A minibinder and its variants against a DUF4352 domain-containing protein

The starting design was a four-helix minibinder of 93 residues, set against a DUF4352 domain-containing protein. All structures and effects described here were computed, and none was measured by experiment.

Target sequence: MKNKILKEKLKMKLKILLSSVLATSIIISGCSTKTENTTTQSVATPQTSNNDKQSTIINEGGLHSEEKFKKETSVSKENNAFKVTITGIKLSTLSFDNTFNAQRLQSAKLEANTEYTSVLLRISIENKLTKNADINPNTSHLLIKDTKEQVEQNQYIAGWKETTYLPGAEKEMTILFIAKKSKVNDIKNISLNIDSPYTQGDYTRYESLTVDLNNIQ

Starting binder sequence: SKLDAEKYKKIKKEDIEDLIEITEENIEEAESSLQPQFFKALLDTLEEIEENIEKMTNKDIVDDLLLMALSVFEEEGLKGVDDFLEEFLEAIN

Folding the sequences together gives this model.
Amino acid sequence: MKNKILKEKLKMKLKILLSSVLATSIIISGCSTKTENTTTQSVATPQTSNNDKQSTIINEGGLHSEEKFKKETSVSKENNAFKVTITGIKLSTLSFDNTFNAQRLQSAKLEANTEYTSVLLRISIENKLTKNADINPNTSHLLIKDTKEQVEQNQYIAGWKETTYLPGAEKEMTILFIAKKSKVNDIKNISLNIDSPYTQGDYTRYESLTVDLNNIQ
Amino acid sequence: SKLDAEKYKKIKKEDIEDLIEITEENIEEAESSLQPQFFKALLDTLEEIEENIEKMTNKDIVDDLLLMALSVFEEEGLKGVDDFLEEFLEAIN
Repeated sequence: MKNKILKEKLKMKLKILLSSVLATSIIISGCSTKTENTTTQSVATPQTSNNDKQSTIINEGGLHSEEKFKKETSVSKENNAFKVTITGIKLSTLSFDNTFNAQRLQSAKLEANTEYTSVLLRISIENKLTKNADINPNTSHLLIKDTKEQVEQNQYIAGWKETTYLPGAEKEMTILFIAKKSKVNDIKNISLNIDSPYTQGDYTRYESLTVDLNNIQ
Repeated sequence: SKLDAEKYKKIKKEDIEDLIEITEENIEEAESSLQPQFFKALLDTLEEIEENIEKMTNKDIVDDLLLMALSVFEEEGLKGVDDFLEEFLEAIN
């Protein structure tokens, strides 16, 4: 790609696509809703982004997905090293037809022509220590308490994510789970487990973190 | 359906290097938000594509990147990434 103008346009488009949450912090001042849960999410209300203008159905390249439910949340758990907060949940239907890359599906342990439920969690992770520490959401798992289905984080789709946190660092991310049995309407109570974090250098380990999100819908 | 990667010129290693550069620039500019973590995952995926590009079709590459859109929480997730990919494919023609 030789055209610098086109390259800069692509850069801005990608930036805007992924940054739009920050740009929409104008709460319709019908703002009265989320005043009680203003802990650290002073602009959490922009997450009422489940507005009527967004596309709820995607049928591209053999991938089919429909957003069915989306909620801003603020549920935390901490140990002596880290604080983990679930800041949002999105539930979608997900399926692939025969035109999607078959090797890619096999690698992700998914099948064509099968309907799944996508559970996407937005989380915030804070290192409370005065030293570098590691916490790895890629090995996390989700328990859908309603159906007793345990789902591993789909590392193939999510890729690896940086796991080292500087002292006091707080980062937001998403974690994707693809449920094979549970349906959107079944999912009302979940538990997120993140493996034991540890400090760099001496490898001191801390308790795993389990964050319960109940009464979702 | 709307995005037909095979109608475009074959994606070359240099085109992936441009996406890598764009992604790295976005990481540098957006340190304090969800974007750094997503962009870092995207960068890892693009680097793997670059290493294997001789064995990949345009559709293989598009499918890999479309899967990453499933991890976008914000409005227009999959559609927004799909539109980005279409514009990228147009830019290399």

Binder helices 1, 2 and 4 gathered around the target's N-terminal helix, pairing acidic side chains with its lysines and nonpolar ones with its leucines. Helix 3 lay across target Leu94, Phe96, Phe100 and Arg104, and the following loop reached the target's strands. Each variant was made from, and compared with, the best binder so far, called the parent sequence.

1. L67F/F73A/E74D altered binder Leu67, which lay against target Phe96, Phe100, Arg104 and Ile157; binder Phe73, which covered a patch around target Lys90 and Leu120; and binder Glu74, beside target Val21. The variant scored far below the parent sequence. In a shifted pose, binder Phe67 added target Ala108 to its neighbors, Ala73 had no stable partner, and Asp74 paired with target Lys90 but approached the acidic target Glu67. Crowding, lost packing or repulsion could each have contributed.

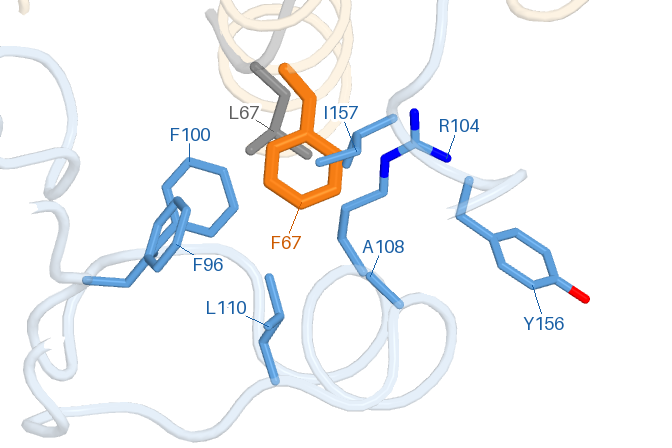
L67F among target Phe96, Phe100, Arg104 and Ile157, with the old side chain gray, the new one orange and target residues blue. Only one of the repeated predictions is pictured each time, with dashes for its possible hydrogen bonds; the description keeps to bonds found in a majority of the models.

2. E21K reversed the charge of a binder residue that formed a salt bridge with target Lys7. Predicted affinity was essentially unchanged. The new lysine made no lasting contact, suggesting that the bridge was dispensable, perhaps because binder Asp18 also paired with target Lys7.

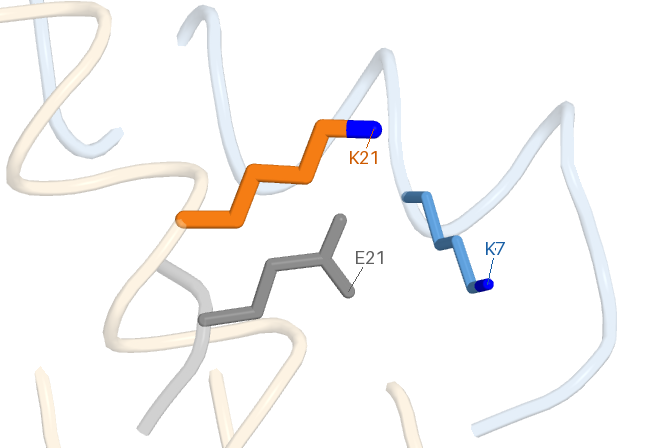
E21K beside target Lys7.

3. L67E put a carboxylate in place of the leucine that met target Phe96, Phe100, Arg104 and Ile157. This was expected to reduce affinity greatly. No reliable complex was obtained. Burying a charge in this largely nonpolar pocket probably cost more than pairing with the arginine could repay.

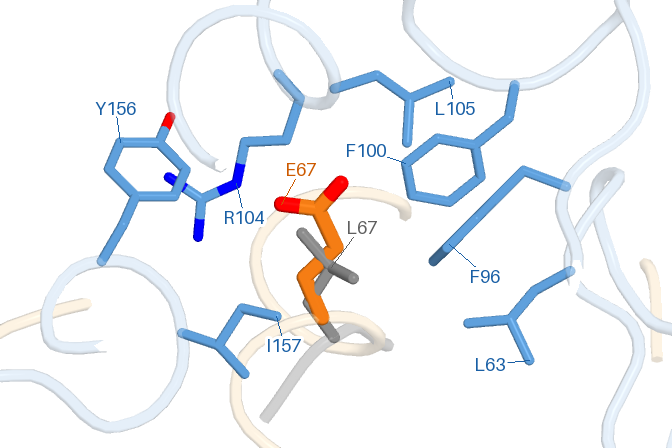
L67E superimposed on the parent pose, among target Phe96, Phe100, Arg104 and Ile157.

4. V81F/D82I changed two neighbors in binder helix 4, where the valine touched target Leu17 and the aspartate sat near target Glu60. The variant scored above the parent sequence and replaced it. The phenylalanine kept the leucine contact, the isoleucine rested against the glutamate, and binder Lys2 gained a backbone hydrogen bond to that same glutamate. Relief of charge repulsion and fuller packing were both plausible causes, but neither replacement was tested alone.

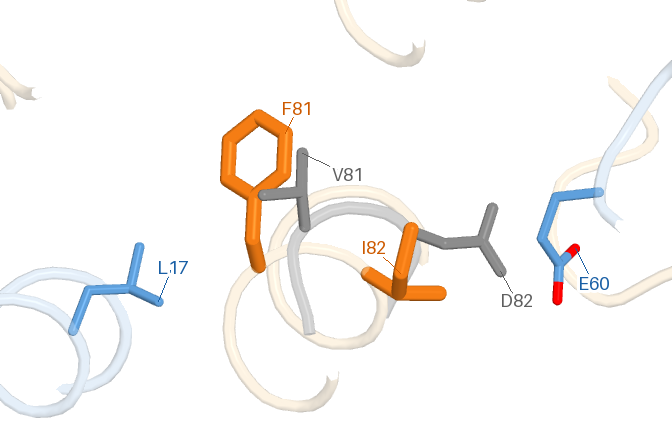
V81F/D82I with target Leu17 and Glu60.

5. L67D/L78K placed charges at two binder leucines, the first adjoining target Phe96, Phe100 and Arg104, the second target Thr56 and Ile58. A large reduction in affinity was predicted, and the binder could not be placed with confidence. By analogy with L67E, the aspartate may have been enough to cause this, leaving the lysine's effect unknown.

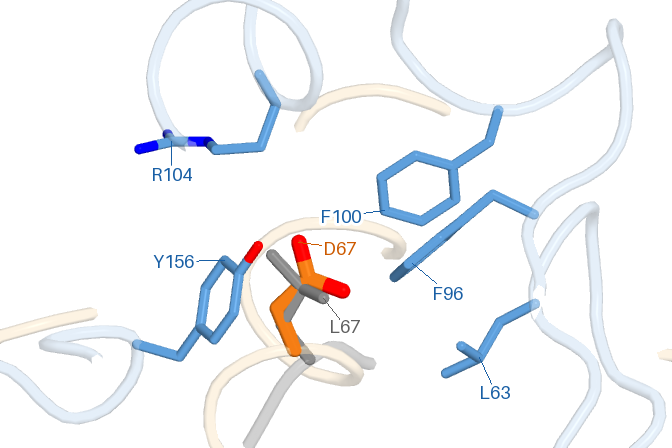
L67D overlaid on the parent pose, near target Phe96, Phe100 and Arg104.

6. S71M lengthened a residue in binder helix 3 whose backbone was hydrogen-bonded to target Thr174. It scored below the parent sequence. The methionine kept that bond and reached target Ile157, Ala158 and Gly159, but the binder moved, and its Asn26 and Phe39 lost some contacts with the target's N-terminal helix. Accommodating the larger side chain may have compromised the fit elsewhere.

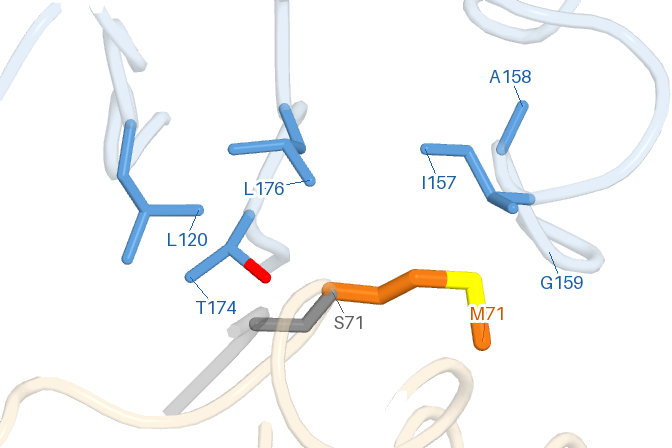
S71M beside target Ile157, Ala158, Gly159 and Thr174.

7. In F39D/E74R, the outgoing phenylalanine had contacted target Leu14, Leu17 and Leu18, while the glutamate had paired with target Arg122 near target Glu72. The variant scored far below the parent sequence and gave no dependable pose. An acid facing leucines and an arginine facing another arginine were both likely mismatches, although their effects could not be separated.

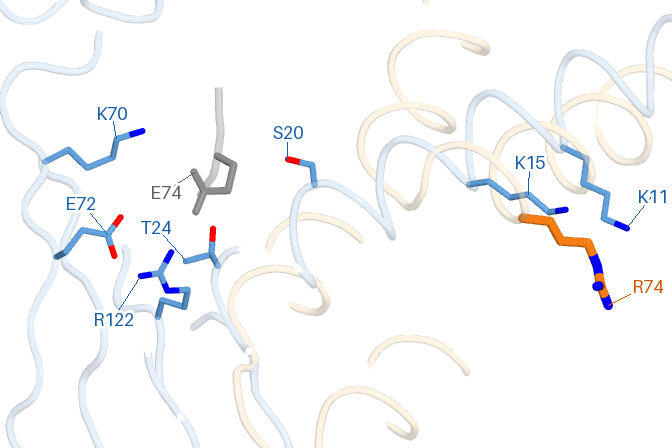
E74R laid onto the parent pose, with target Lys70, Glu72 and Arg122.

8. F73L removed from the binder's loop an aromatic ring that lay on target Lys70, Gly88, Ile89, Lys90, Leu120 and Arg122. The replacement was expected to enhance affinity and was carried forward. The leucine only grazed target Leu18 and Leu120, but the pose changed: binder Leu34 gained contact with target Glu172 and Met173, and binder Gln37 bonded to the backbone of target Thr174. The benefit may therefore have come from better seating of helix 2.

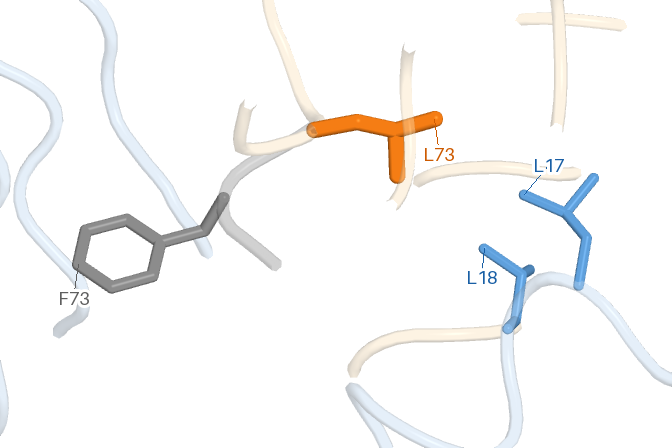
F73L near target Leu17 and Leu18, with the earlier binder superimposed on the variant's pose.

9. D18L/K40Y replaced binder Asp18, which bonded to the backbone of target Met1 and paired with target Lys7, and binder Lys40, which had no stable partner. The variant scored about level with the parent sequence. The leucine leaned on target Lys7, and the tyrosine stayed unengaged. A new salt bridge from binder Glu25 to the same lysine may have offset the lost polar contacts.

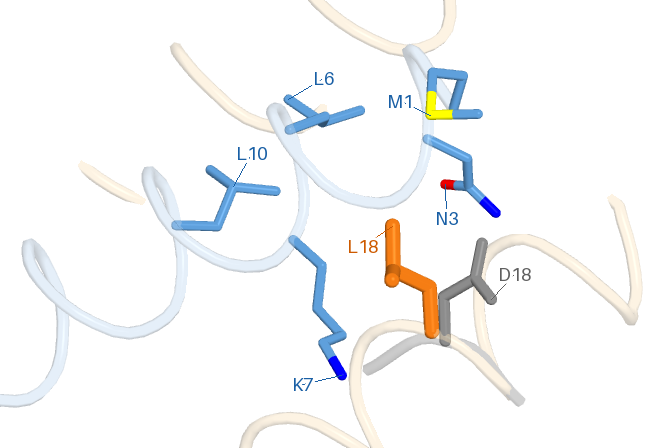
D18L with target Met1, Leu6, Lys7 and Leu10.

10. E29Q/L73H neutralized a glutamate that bridged target Lys11 and Lys15 and exchanged the loop leucine lying loosely by target Leu18 and Leu120. Together they were expected to reduce affinity. The glutamine only brushed the two lysines, as the histidine did target Lys90 and Leu120. The lost salt bridges, the more polar loop residue or both could have been responsible.

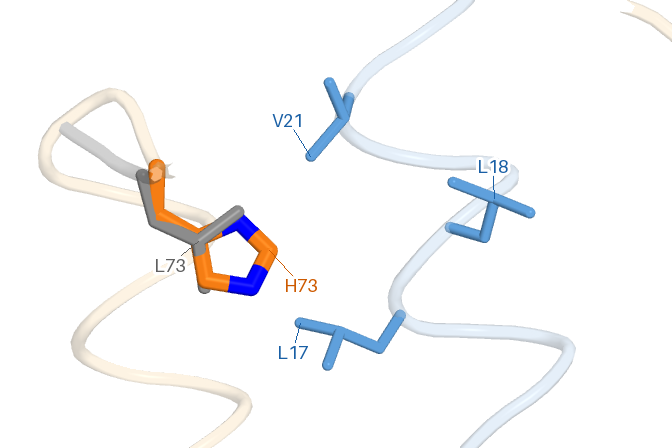
L73H near target Leu17, Leu18 and Val21.

11. N26W/S71F introduced aromatic rings at binder Asn26, in light contact with target Lys11, Leu14 and Lys15, and at binder Ser71, now hydrogen-bonded to the backbone of target Ile157. The pair scored below the parent sequence. The tryptophan met target Lys15 and Leu18, and the phenylalanine spread over a patch including target Ile157, Leu176 and Ile178. However, the serine's bond was gone, as were contacts with target Met1. As with S71M, bulk at position 71 was a possible cause.

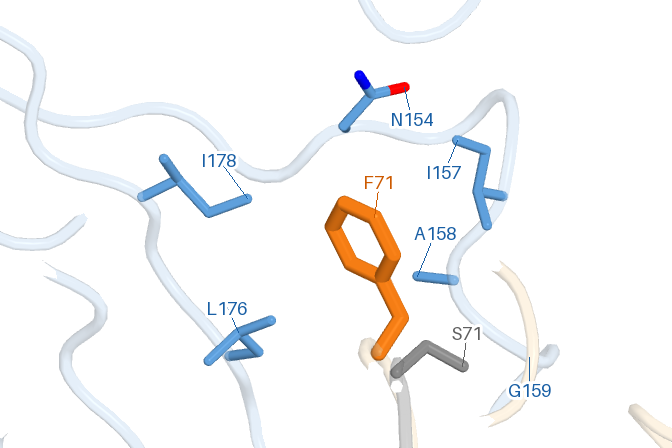
S71F among target Asn154, Ile157, Leu176 and Ile178.

12. D18E/L34E lengthened the acid that engaged target Met1 and Lys7 and put another in place of the leucine resting on target Glu172 and Met173. No appreciable change in affinity was expected. Binder Glu18 kept only marginal contact and Glu34 had no steady partner, so the original interactions were apparently minor or compensated, perhaps by binder Glu25 pairing with target Lys7.

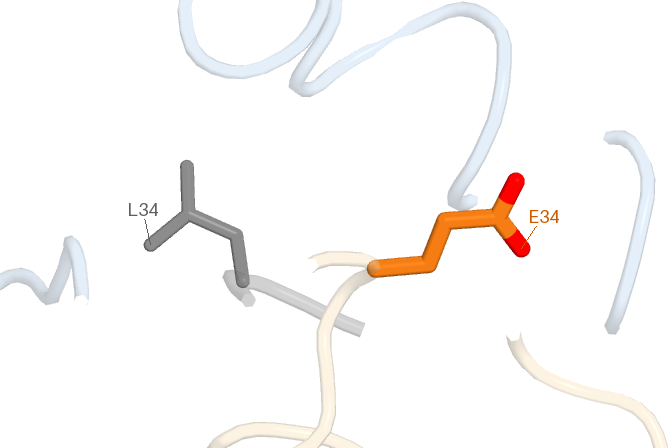
L34E, with the earlier binder overlaid on the variant's pose and no target residue near enough to draw.

13. S1M changed the binder's first residue, which was hydrogen-bonded to target Glu60. The variant and the parent sequence scored much alike. The methionine merely skimmed target Glu60 and Gly61, suggesting that the terminal hydrogen bond contributed little.

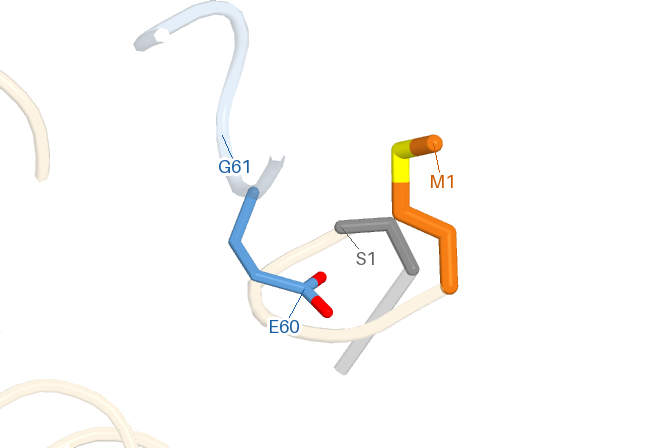
S1M beside target Glu60 and Gly61.

14. D44W replaced an aspartate in binder helix 2 that had no persistent contact with the target. It scored far below the parent sequence, and no trustworthy pose emerged. The contacts did not explain this result.

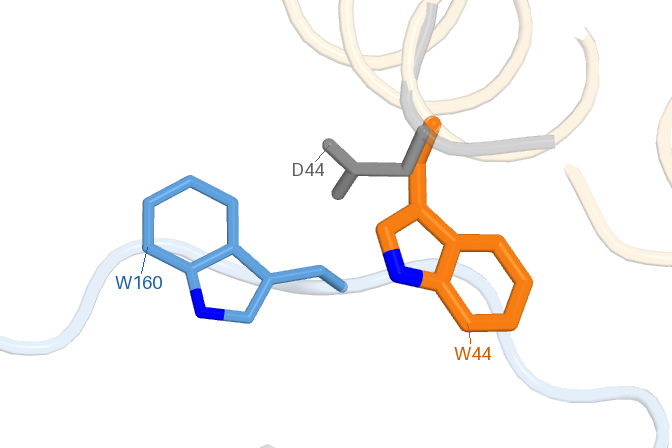
D44W superimposed on the parent pose, near target Trp160.

15. E29I/E75R removed two binder glutamates. The first paired with target Lys11 and Lys15, while the second paired with target Lys90 and bonded to target Ser65 and Ser92, close to target Glu67. Predicted affinity stayed about the same. The isoleucine scarcely reached target Lys15, whereas the arginine kept both serine bonds and binder Glu74 took over the bridge to target Lys90. This exchange, with less repulsion near target Glu67, may have balanced the losses.

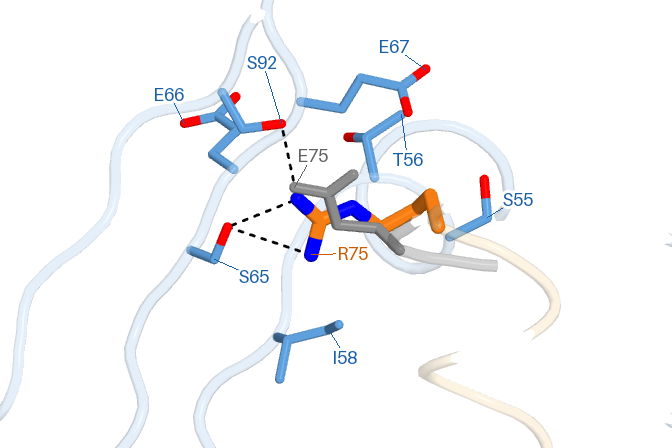
E75R among target Thr56, Ile58, Ser65, Glu67 and Ser92.

16. L34V/Q35M/K59I altered the leucine on target Glu172 and Met173, the glutamine on target Leu18 and Leu22, and the lysine bonded to the backbone of target Gly61 and Thr99. The combination was expected to reduce affinity sharply, and its placement on the target was uncertain. Loss of the lysine's hydrogen bonds or the introduction of β-branched residues into helices might have contributed, but no single cause was isolated.

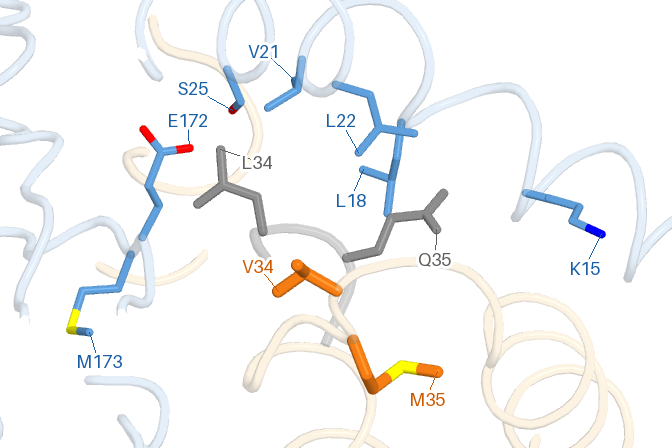
L34V/Q35M laid onto the parent pose, with target Leu18, Leu22, Glu172 and Met173.

17. E14A/L34Q/P36E replaced a glutamate that grazed target Met1 and Lys2, the leucine on target Glu172 and Met173, and a helix 2 proline without a stable partner. The variant scored above the parent sequence and was retained. The glutamine lay against target Arg122 and hydrogen-bonded to target Glu172, the new glutamate paired with target Lys171, and the alanine made no lasting contact. Polar partners probably suited these charged strands, though the credit could not be divided among the replacements.

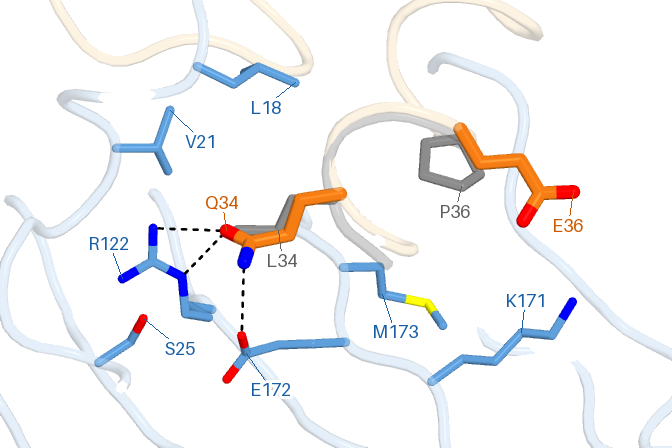
L34Q/P36E with target Arg122, Lys171, Glu172 and Met173.

Variant 17 was the best design overall. It carried E14A/L34Q/P36E/F73L/V81F/D82I, scored far above the starting design and had a confidently predicted interface.

Final binder sequence: SKLDAEKYKKIKKADIEDLIEITEENIEEAESSQQEQFFKALLDTLEEIEENIEKMTNKDIVDDLLLMALSVLEEEGLKGFIDFLEEFLEAIN

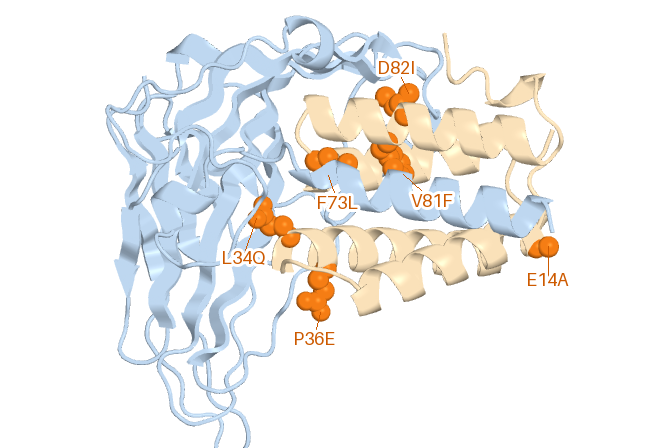
The whole final complex, with the target pale blue, the binder pale orange and side chains that differ from the start shown as orange spheres.

The predictions favored a binder that matched each target patch in kind. Leucine at binder position 67 suited the pocket around target Phe96 and Phe100, flanked by polar contacts from binder Lys59, Asp63 and Asp64. Phenylalanines at binder positions 38, 39, 81 and 84 covered the leucines of the target's N-terminal helix. Helix 1 acids met its lysines, although the bridges from binder positions 18 and 21 appeared dispensable. The preferred design also had a small serine at 71, leucine rather than phenylalanine at 73, an uncharged residue at 82 beside target Glu60, and glutamine and glutamate at 34 and 36 facing target Glu172 and Lys171. Support for the choices at 34, 36, 81 and 82 came only from combined replacements.

The predictions argued most directly against an acid at binder position 67, tryptophan at 44 and added bulk at 71, and they disfavored F39D/E74R and L34V/Q35M/K59I as sets. They favored side chains that let the whole binder sit well, even when a larger residue would have touched more of the target.